Biochemist: The target is a DUF4174 domain-containing protein from Gammaproteobacteria, a family named for having no known function; the sequence may be only one domain of it. The binder is an 85-residue minibinder, two helices joined by a glycine-rich linker.
Target sequence: MKWLNDAIGRPAVLAVTFLWFGSVFAGEQGMRSLSDFQWRNRLILVEGASEPDQRVETLRRYAAGIDDRDIVWFVAGDQGIHSNLEEPDRDLQRDVRKTLNAQPGNISVVLIGKDGGVKQRSRGLDVAGIFALIDTMPMRKREMR
Starting binder: SKRKELEEEIKEERKWLKAMEKQMEKLEEALAAVEAAEAEGGGGESSSRLASLREKLERKLRLNMPPYLKMKSKLEEAIKELKKQ

A model of the two together, with the target as the first chain:
């Protein structure tokens, strides 16, 4: 790590800028980790285990409120990851499972804010309660104006 | 009052912009360090790890720029509206 801190950064800054303007050539990179959603989306991660369908149906019932709050959700089931994203990247799916597996055993729902911080951990999925919590946050209040 | 409410919104927006700027500065510093390390000619596994880290940092910078510019534009509009009050 020390040798990284001694690096000279001017040419690297120019290289980043050039690659950013040239993204059409390299193609747009999709979301490959949960941290890629920072400043864009709130995240709801749900452990579904052997019965993901109940959670998925509940989340789909709240689709309008979910879209209004820029929420991307994931339900990790034994046979795969469900989401309101079409075909989430394999690295992203792995990050979802890793994050859920790192939670205390009684936690099955994690809410992550747009700043990337965990805002709530809970045992059950309470979508209306999650909306109420989000609606108290300064970033959300600004969005509603 | 509308004026006081707008002042509080501007205060919160400045805090968020400052946090975004600090994060982008850290990402730029990390990227510069990785590129310098790559230029020193690391080989094999070390070079592959550095390239992977570089891609991750470049992706995060690219993803952060649009929301930053949007927030900055909204802050500028809020300040202009406050001056009309």
């Amino acid at each position: 790590m020390k040798w990284l801190n001694d690096a000279i950064g001017r040419p690297a800054v120019l290289a980043v800028t050039f690659l950013w303007f040239g993204s059409v050539f390299a193609g747009e990179q999709g979301m490959r980790s949960l941290s890629d959603f920072q400043w864009r989306n709130r995240l709801i991660l749900v452990e579904g285990a052997s019965e993901p369908d109940q959670r998925v149906e509940t989340l789909r019932r709240y689709a309008a409120g979910i879209d209004d709050r820029d929420i991307v959700w994931f339900v990790a089931g034994d046979q795969g990851i469900h989401s309101n994203l079409e075909e989430p990247d394999r690295d992203l799916q792995r990050d979802v499972r890793k994050t859920l597996n790192a939670q205390p055993g009684n936690i099955s729902v994690v809410l992550i804010g747009k700043d990337g911080g965990v805002k709530q951990r809970s045992r059950g999925l309470d979508v209306a309660g999650i909306f109420a919590l989000i609606d108290t946050m300064p970033m959300r209040k600004r969005e509603m104006r | 009052s509308k004026r006081k409410e707008l002042e509080e919104e501007i205060k919160e927006e400045r805090k968020w912009l400052k946090a975004m700027e600090k994060q982008m500065e850290k990402l730029e510093e990390a990227l510069a360090a990785v590129e310098a390390a790559e230029a020193e000619g690391g080989g094999g596994e070390s070079s592959s790890r550095l390239a992977s880290l570089r891609e991750k940092l470049e992706r995060k910078l690219r993803l952060n720029m649009p929301p930053y510019l949007k927030m900055k534009s909204k802050l500028e509009e809020a300040i202009k509206e406050l001056k009309k009050q």
Where on the target does the binder sit?

Structural biologist: On a patch built from helix residues L4, S35, D36, P138, M139 and R142, and loop residues Q29 to S33, Q38 to R40, and R145. It mixes positive charge (R32, R40, R142, R145), one acid (D36) and a greasy area around W39, P138 and M139. Helix 1 of the binder brings E9 to the target's R145, E13 to R142, and W16 and M20 to W39. Helix 2 brings E55 to R32, R59 and K60 to D36, and L63 to M31. Structures and outcomes here are all computed, not measured: likely, but unverified.

Biochemist: Start with E5N, A32T, E55Y and K60A together. In the binder, E5 only grazes the target's R145 and A32 has no lasting contact. E55 forms a salt bridge with R32, while K60 hydrogen-bonds to S35 and pairs with D36. Is this variant going to bind the target worse?

Structural biologist: Yes, much worse, by prediction, so the starting design remains the working design. The model can't place the variant reliably, so there are no new contacts to read. Y55 and A60 both lack the charges that faced R32 and D36, which may contribute, but four changes made together can't be separated.

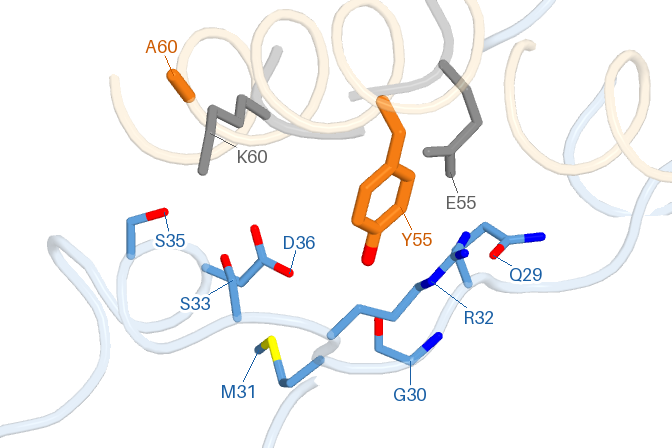
E55Y and K60A, with old side chains gray, new ones orange, and the target's residues, including R32, S35 and D36, blue. Only one of the repeated predictions is pictured each time, with dashes for its possible hydrogen bonds; a bond that most other predictions lack is treated as absent in the text.

Biochemist: Next, E5Q, L31M, V34I and K60R. E5 and K60 touch what they did before, and neither L31 nor V34 has a steady target contact. Should I prioritize this variant when choosing which binders to make?

Structural biologist: No, deprioritize it; predicted binding falls, and the working design is unchanged. R60 keeps the positive charge but now only packs against the target's S35, without the salt bridge to D36. That loss probably matters, though it isn't isolated. Q5 still just grazes R145, and M31 and I34 touch nothing steadily.

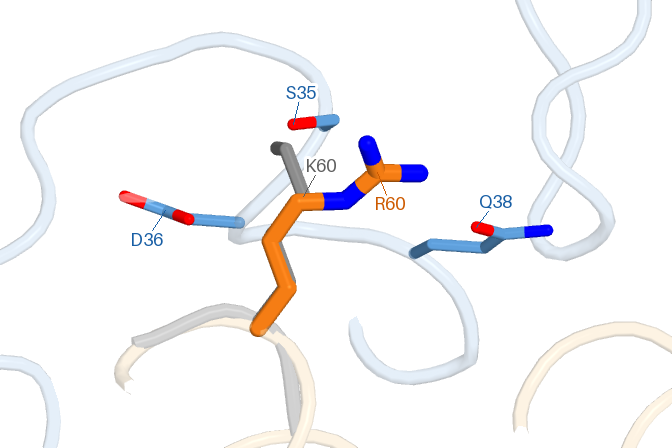
K60R, drawn with the target's S35, D36 and Q38.

Biochemist: Now a single change on helix 1, E35D. E35 has no steady contact with the target. Any binding penalty?

Structural biologist: None expected, and no bonus either. D35 makes no steady contact, and the negative charge is kept, so a neutral result is unsurprising. The change isn't carried forward.

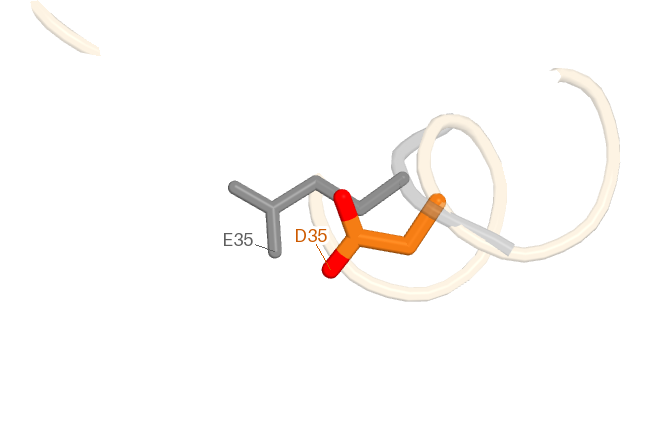
E35D, with no target residue close enough to be drawn.

Biochemist: Another glutamate shortened: E9D, also on helix 1. E9 forms a salt bridge with the target's R145. Is the E9D variant going to bind worse?

Structural biologist: No, better, according to the model, and E9D joins the working design. D9 pairs with both R142 and R145 and packs on R142. An acid serving two arginines instead of one is the likely reason, and here no other change shares the credit.

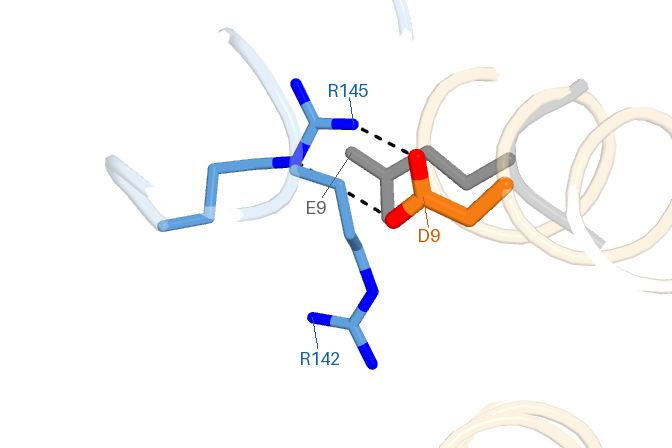
E9D, drawn with the target's R142 and R145.

Biochemist: With D9 in place, consider R59Q, K60S, P66L and Y68F on helix 2. R59 packs on the target's R32, a like charge, and pairs with D36. K60 also pairs with D36 and hydrogen-bonds to S33 and S35. P66 packs on F21, and Y68 touches nothing steadily. Should I prioritize this one?

Structural biologist: No, put it well down the list; predicted binding drops sharply, and the working design stands. Again the model gives no trustworthy placement, so the new contacts are unknown. Losing K60's charge beside D36 is a plausible contributor, but the four changes can't be told apart.

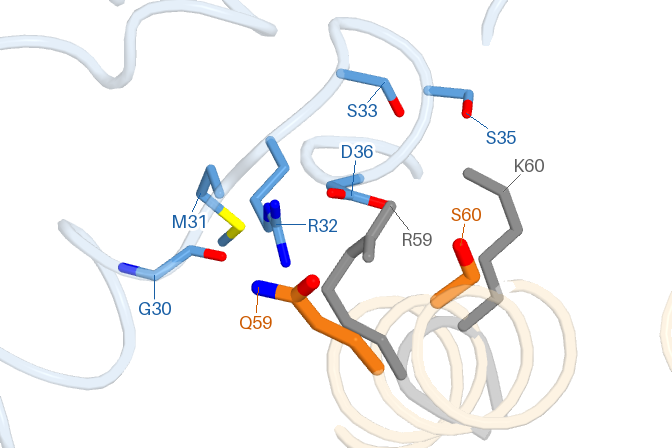
R59Q and K60S, drawn with target residues including R32, S33, S35 and D36.

Biochemist: Then Q23R, E55N, N64Y and Y68F. Q23 hydrogen-bonds to the target's Q38 and W39, E55 pairs with R32, N64 only brushes W39, and Y68 has no steady contact. Any binding penalty from this set?

Structural biologist: None predicted, and no bonus either, so the set isn't adopted. R23, N55 and F68 have no steady contacts, and D9 loses its salt bridge with R142. Y64, though, packs on W39 and its side chain hydrogen-bonds to the backbone of S35. Gains and losses may roughly cancel.

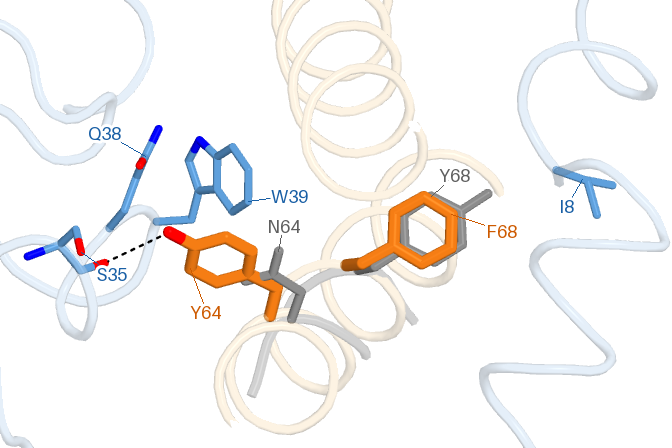
N64Y and Y68F, drawn with the target's I8, S35, Q38 and W39.

Biochemist: One change on helix 2: P67R. P67 packs on the target's W39 and R40. Will the P67R variant bind worse?

Structural biologist: No, about equally, the model suggests, and P67 stays. R67 still packs on W39 and R40, and its side chain gains hydrogen bonds to the backbone of D36 and Q38. It also puts a positive charge near R40, which may offset that gain.

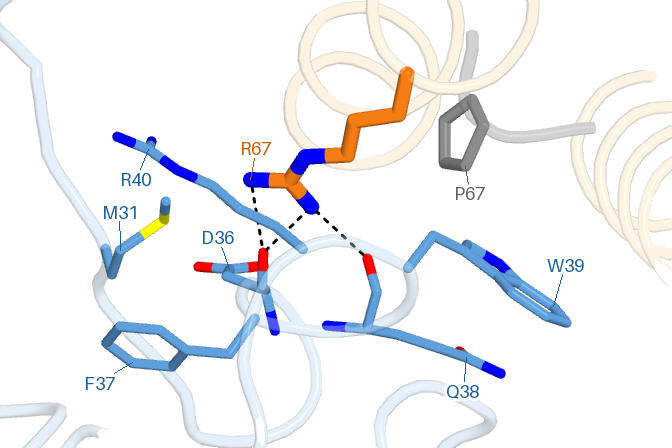
P67R, drawn with target residues including D36, Q38, W39 and R40.

Biochemist: Now S52R, R59N, N64R and M71F, all on helix 2. R59 still packs on the target's R32 and pairs with D36, N64 barely reaches W39, and S52 and M71 have no steady contact. Should I prioritize this variant?

Structural biologist: Yes, prioritize it; predicted binding rises, and all four changes enter the working design. N59's side chain hydrogen-bonds to the backbone of G30. R64 does the same to S35's backbone, and also bonds to and packs on Q38. F71 packs on W39 and M139, while R52 touches nothing steadily. The new polar contacts and the aromatic ring on a greasy surface probably help, but the credit is shared.

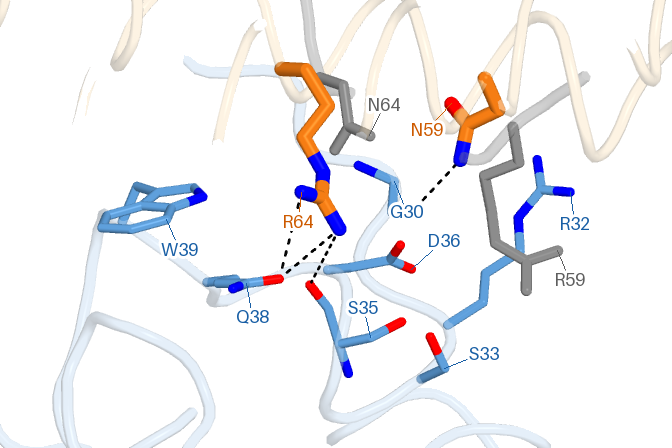
R59N and N64R, drawn with target residues including G30, S35, Q38 and W39.

Biochemist: On that new background, M65R. M65, on helix 2, has no steady target contact. Any binding penalty?

Structural biologist: Yes, a large one is predicted, so M65 is retained. R65 doesn't touch the target steadily either. The visible cost is on helix 1, where D9 loses its salt bridge and packing with R142, and E5 its packing on R145. Losing that charge pairing fits the fall, but the contacts don't show why a change at 65 causes it.

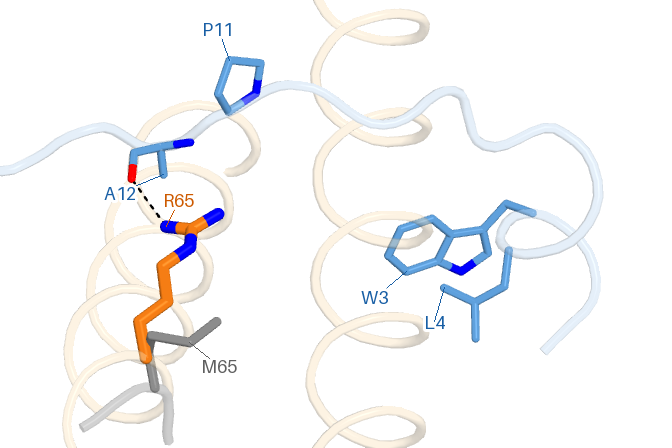
M65R, drawn with the target's W3, L4, P11 and A12.

Biochemist: Back to helix 1 with E28I. E28 just grazes the target's L4. Is this variant going to bind worse?

Structural biologist: No, about equally, by prediction, and E28 remains. I28 just grazes W3 instead. One marginal contact replaces another, which probably explains the small effect.

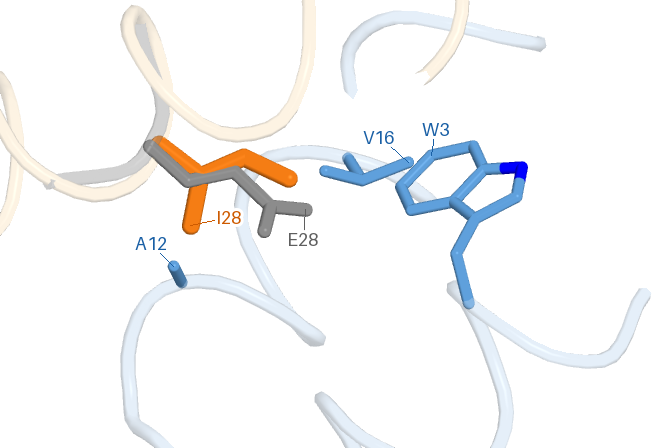
E28I, drawn with the target's W3, A12 and V16.

Biochemist: Next, E28A, E35A, R64Q and M65L together. R64 holds the backbone of the target's S35 and the side chain of Q38. E28 grazes L4, and E35 and M65 have no steady contact. Should I prioritize it?

Structural biologist: No, deprioritize it firmly; predicted binding falls a long way, and none of the four is kept. Q64 scarcely reaches Q38 and loses R64's hydrogen bonds, a likely part of the cost. A28, A35 and L65 make no steady contact. E5 also loses its salt bridge with R145, and the combination hides which change matters most.

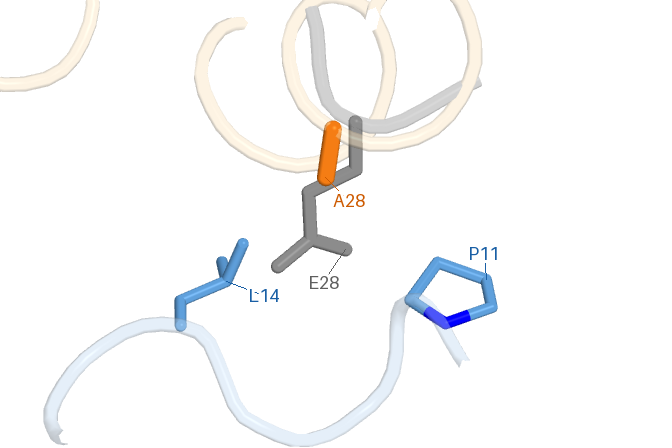
E28A, drawn with the target's P11 and L14.

Biochemist: Three aromatics and more: D9W, M20Y, P67W and K74Y. D9 pairs with the target's R142 and R145, M20 packs on W39, and P67 packs on W39 and R40. K74's backbone hydrogen-bonds to R142, though its charge is like that of R142. Any binding penalty?

Structural biologist: Yes, a severe one in the prediction, and the working design holds. The binder is modelled in a different pose: W9 hydrogen-bonds to D91, Y20 packs on R97, W67 packs on A76, I81, Q93 and R97 and bonds to G77's backbone, and Y74 packs on R90. Tryptophan can't replace D9's charge, which may help explain the loss of the original pose, but no single change can be blamed.

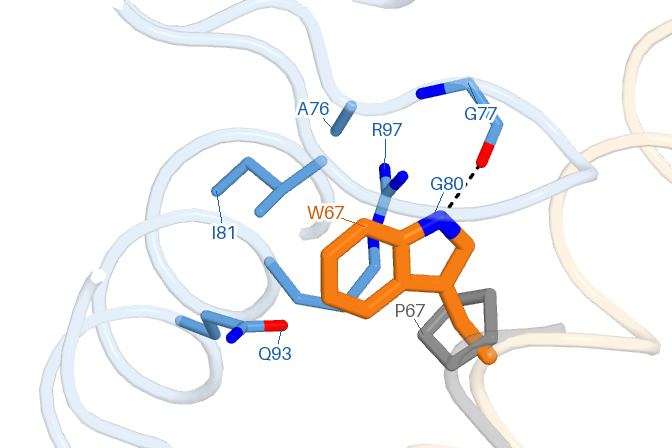
P67W, drawn with target residues including A76, G77, I81, Q93 and R97.

Biochemist: A quieter position on helix 2: K72A. K72 has no steady contact with the target. Will the variant bind worse?

Structural biologist: No, about equally, as far as the model can tell, and K72 stays. A72 has no steady contact either, so losing this charge probably costs little at the interface.

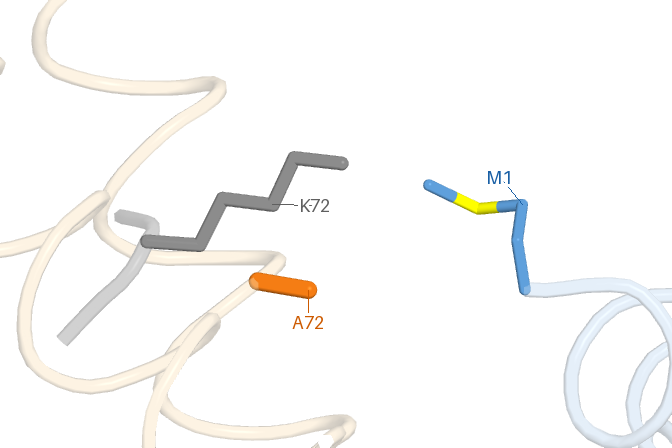
K72A, drawn with the target's M1.

Biochemist: Then F71N, a single change. F71 packs on the target's W39 and M139. Should I prioritize F71N?

Structural biologist: No, deprioritize it; a large drop is predicted, and F71 stays. N71 barely meets M139 and no longer packs on W39. A small polar side chain is a poor substitute for an aromatic ring here, the likely reason. W16 also moves off P138 towards K114 and D115.

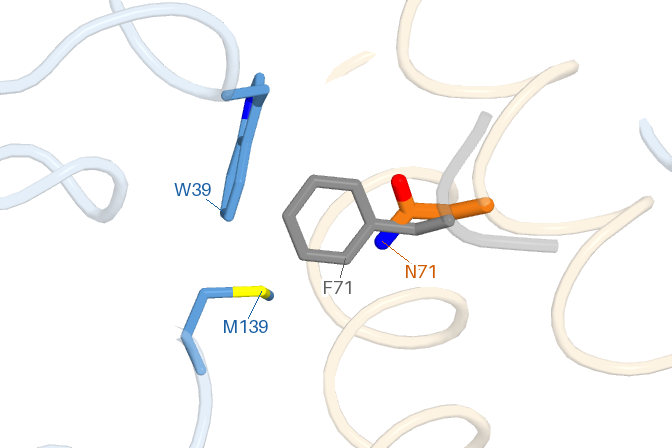
F71N, drawn with the target's W39 and M139.

Biochemist: E58D is another shortened acid, on helix 2. E58 has no steady contact with the target. Any binding penalty?

Structural biologist: Yes, a large one, the model says, so E58 is kept. D58 has no steady contact either, and the charge is the same. The contacts don't explain this result.

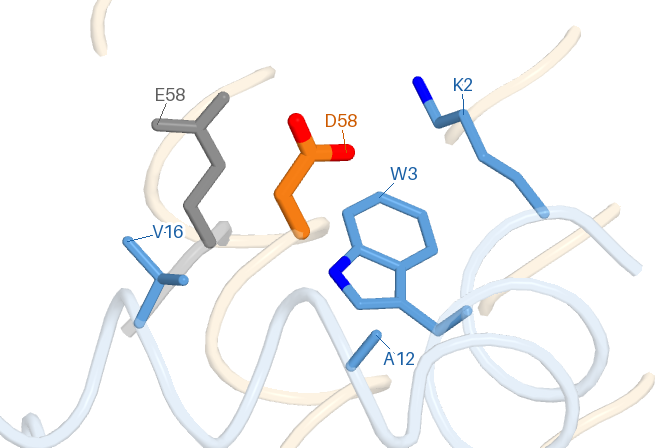
E58D, drawn with the target's K2, W3, A12 and V16.

Biochemist: Near the end of helix 2, A78F. A78 only skims the target's R142. Is A78F going to bind worse?

Structural biologist: Yes, worse, by prediction, and A78 stays. F78 does pack on R142, but D9 loses its salt bridge with that same arginine, and E12 and W16 lose their packing on P138. The bulky ring may gain its own contact at the expense of better ones.

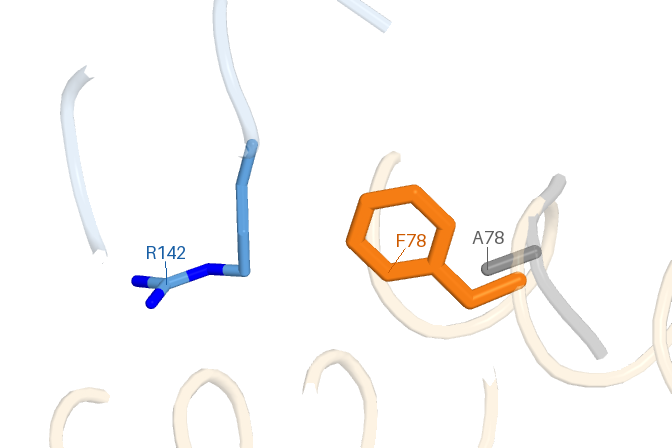
A78F, drawn with the target's R142.

Biochemist: So which design comes out best, and what does this target want from a binder?

Structural biologist: The best is the working design carrying E9D, S52R, R59N, N64R and M71F, predicted to bind far better than the start.
Final binder: SKRKELEEDIKEERKWLKAMEKQMEKLEEALAAVEAAEAEGGGGESSSRLARLREKLENKLRLRMPPYLKFKSKLEEAIKELKKQ

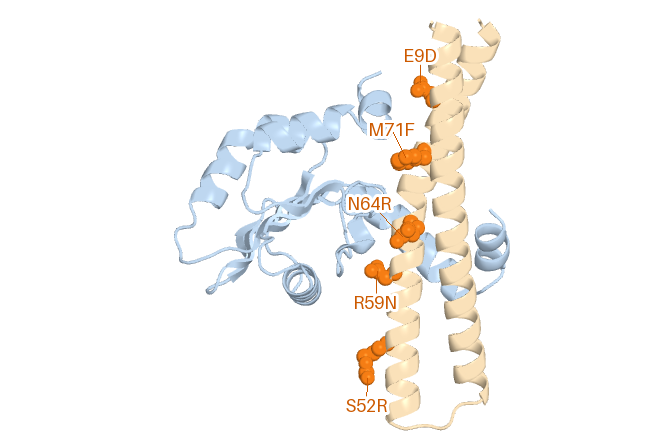
The whole final complex, target pale blue and binder pale orange, with side chains that differ from the start as orange spheres.

Structural biologist: The predictions favor acids on helix 1 facing the target's arginines: D9 for R142 and R145, supported by E5 and E13. They favor a greasy cluster around W39, P138 and M139, made by W16, A19, M20, P67 and F71. Position 71 has the clearest case for an aromatic, since asparagine alone is costly there. K60 seems best left as lysine, paired with D36, though every test of it came with other changes. At 59 and 64, side chains that hydrogen-bond to the loop and helix backbone look useful: N59 to G30, R64 to S35. Those gains also arrived in company.

Biochemist: And what should a designer avoid?

Structural biologist: Avoid giving up D9's charge pairing, even for a new contact nearby, as with F78. Be wary of M65R and E58D too: neither position touches the target steadily, yet each change alone is predicted to be very costly. Lack of contact isn't proof of freedom, although E28I, E35D and K72A each look neutral. P67R is tolerated as well, without a predicted gain.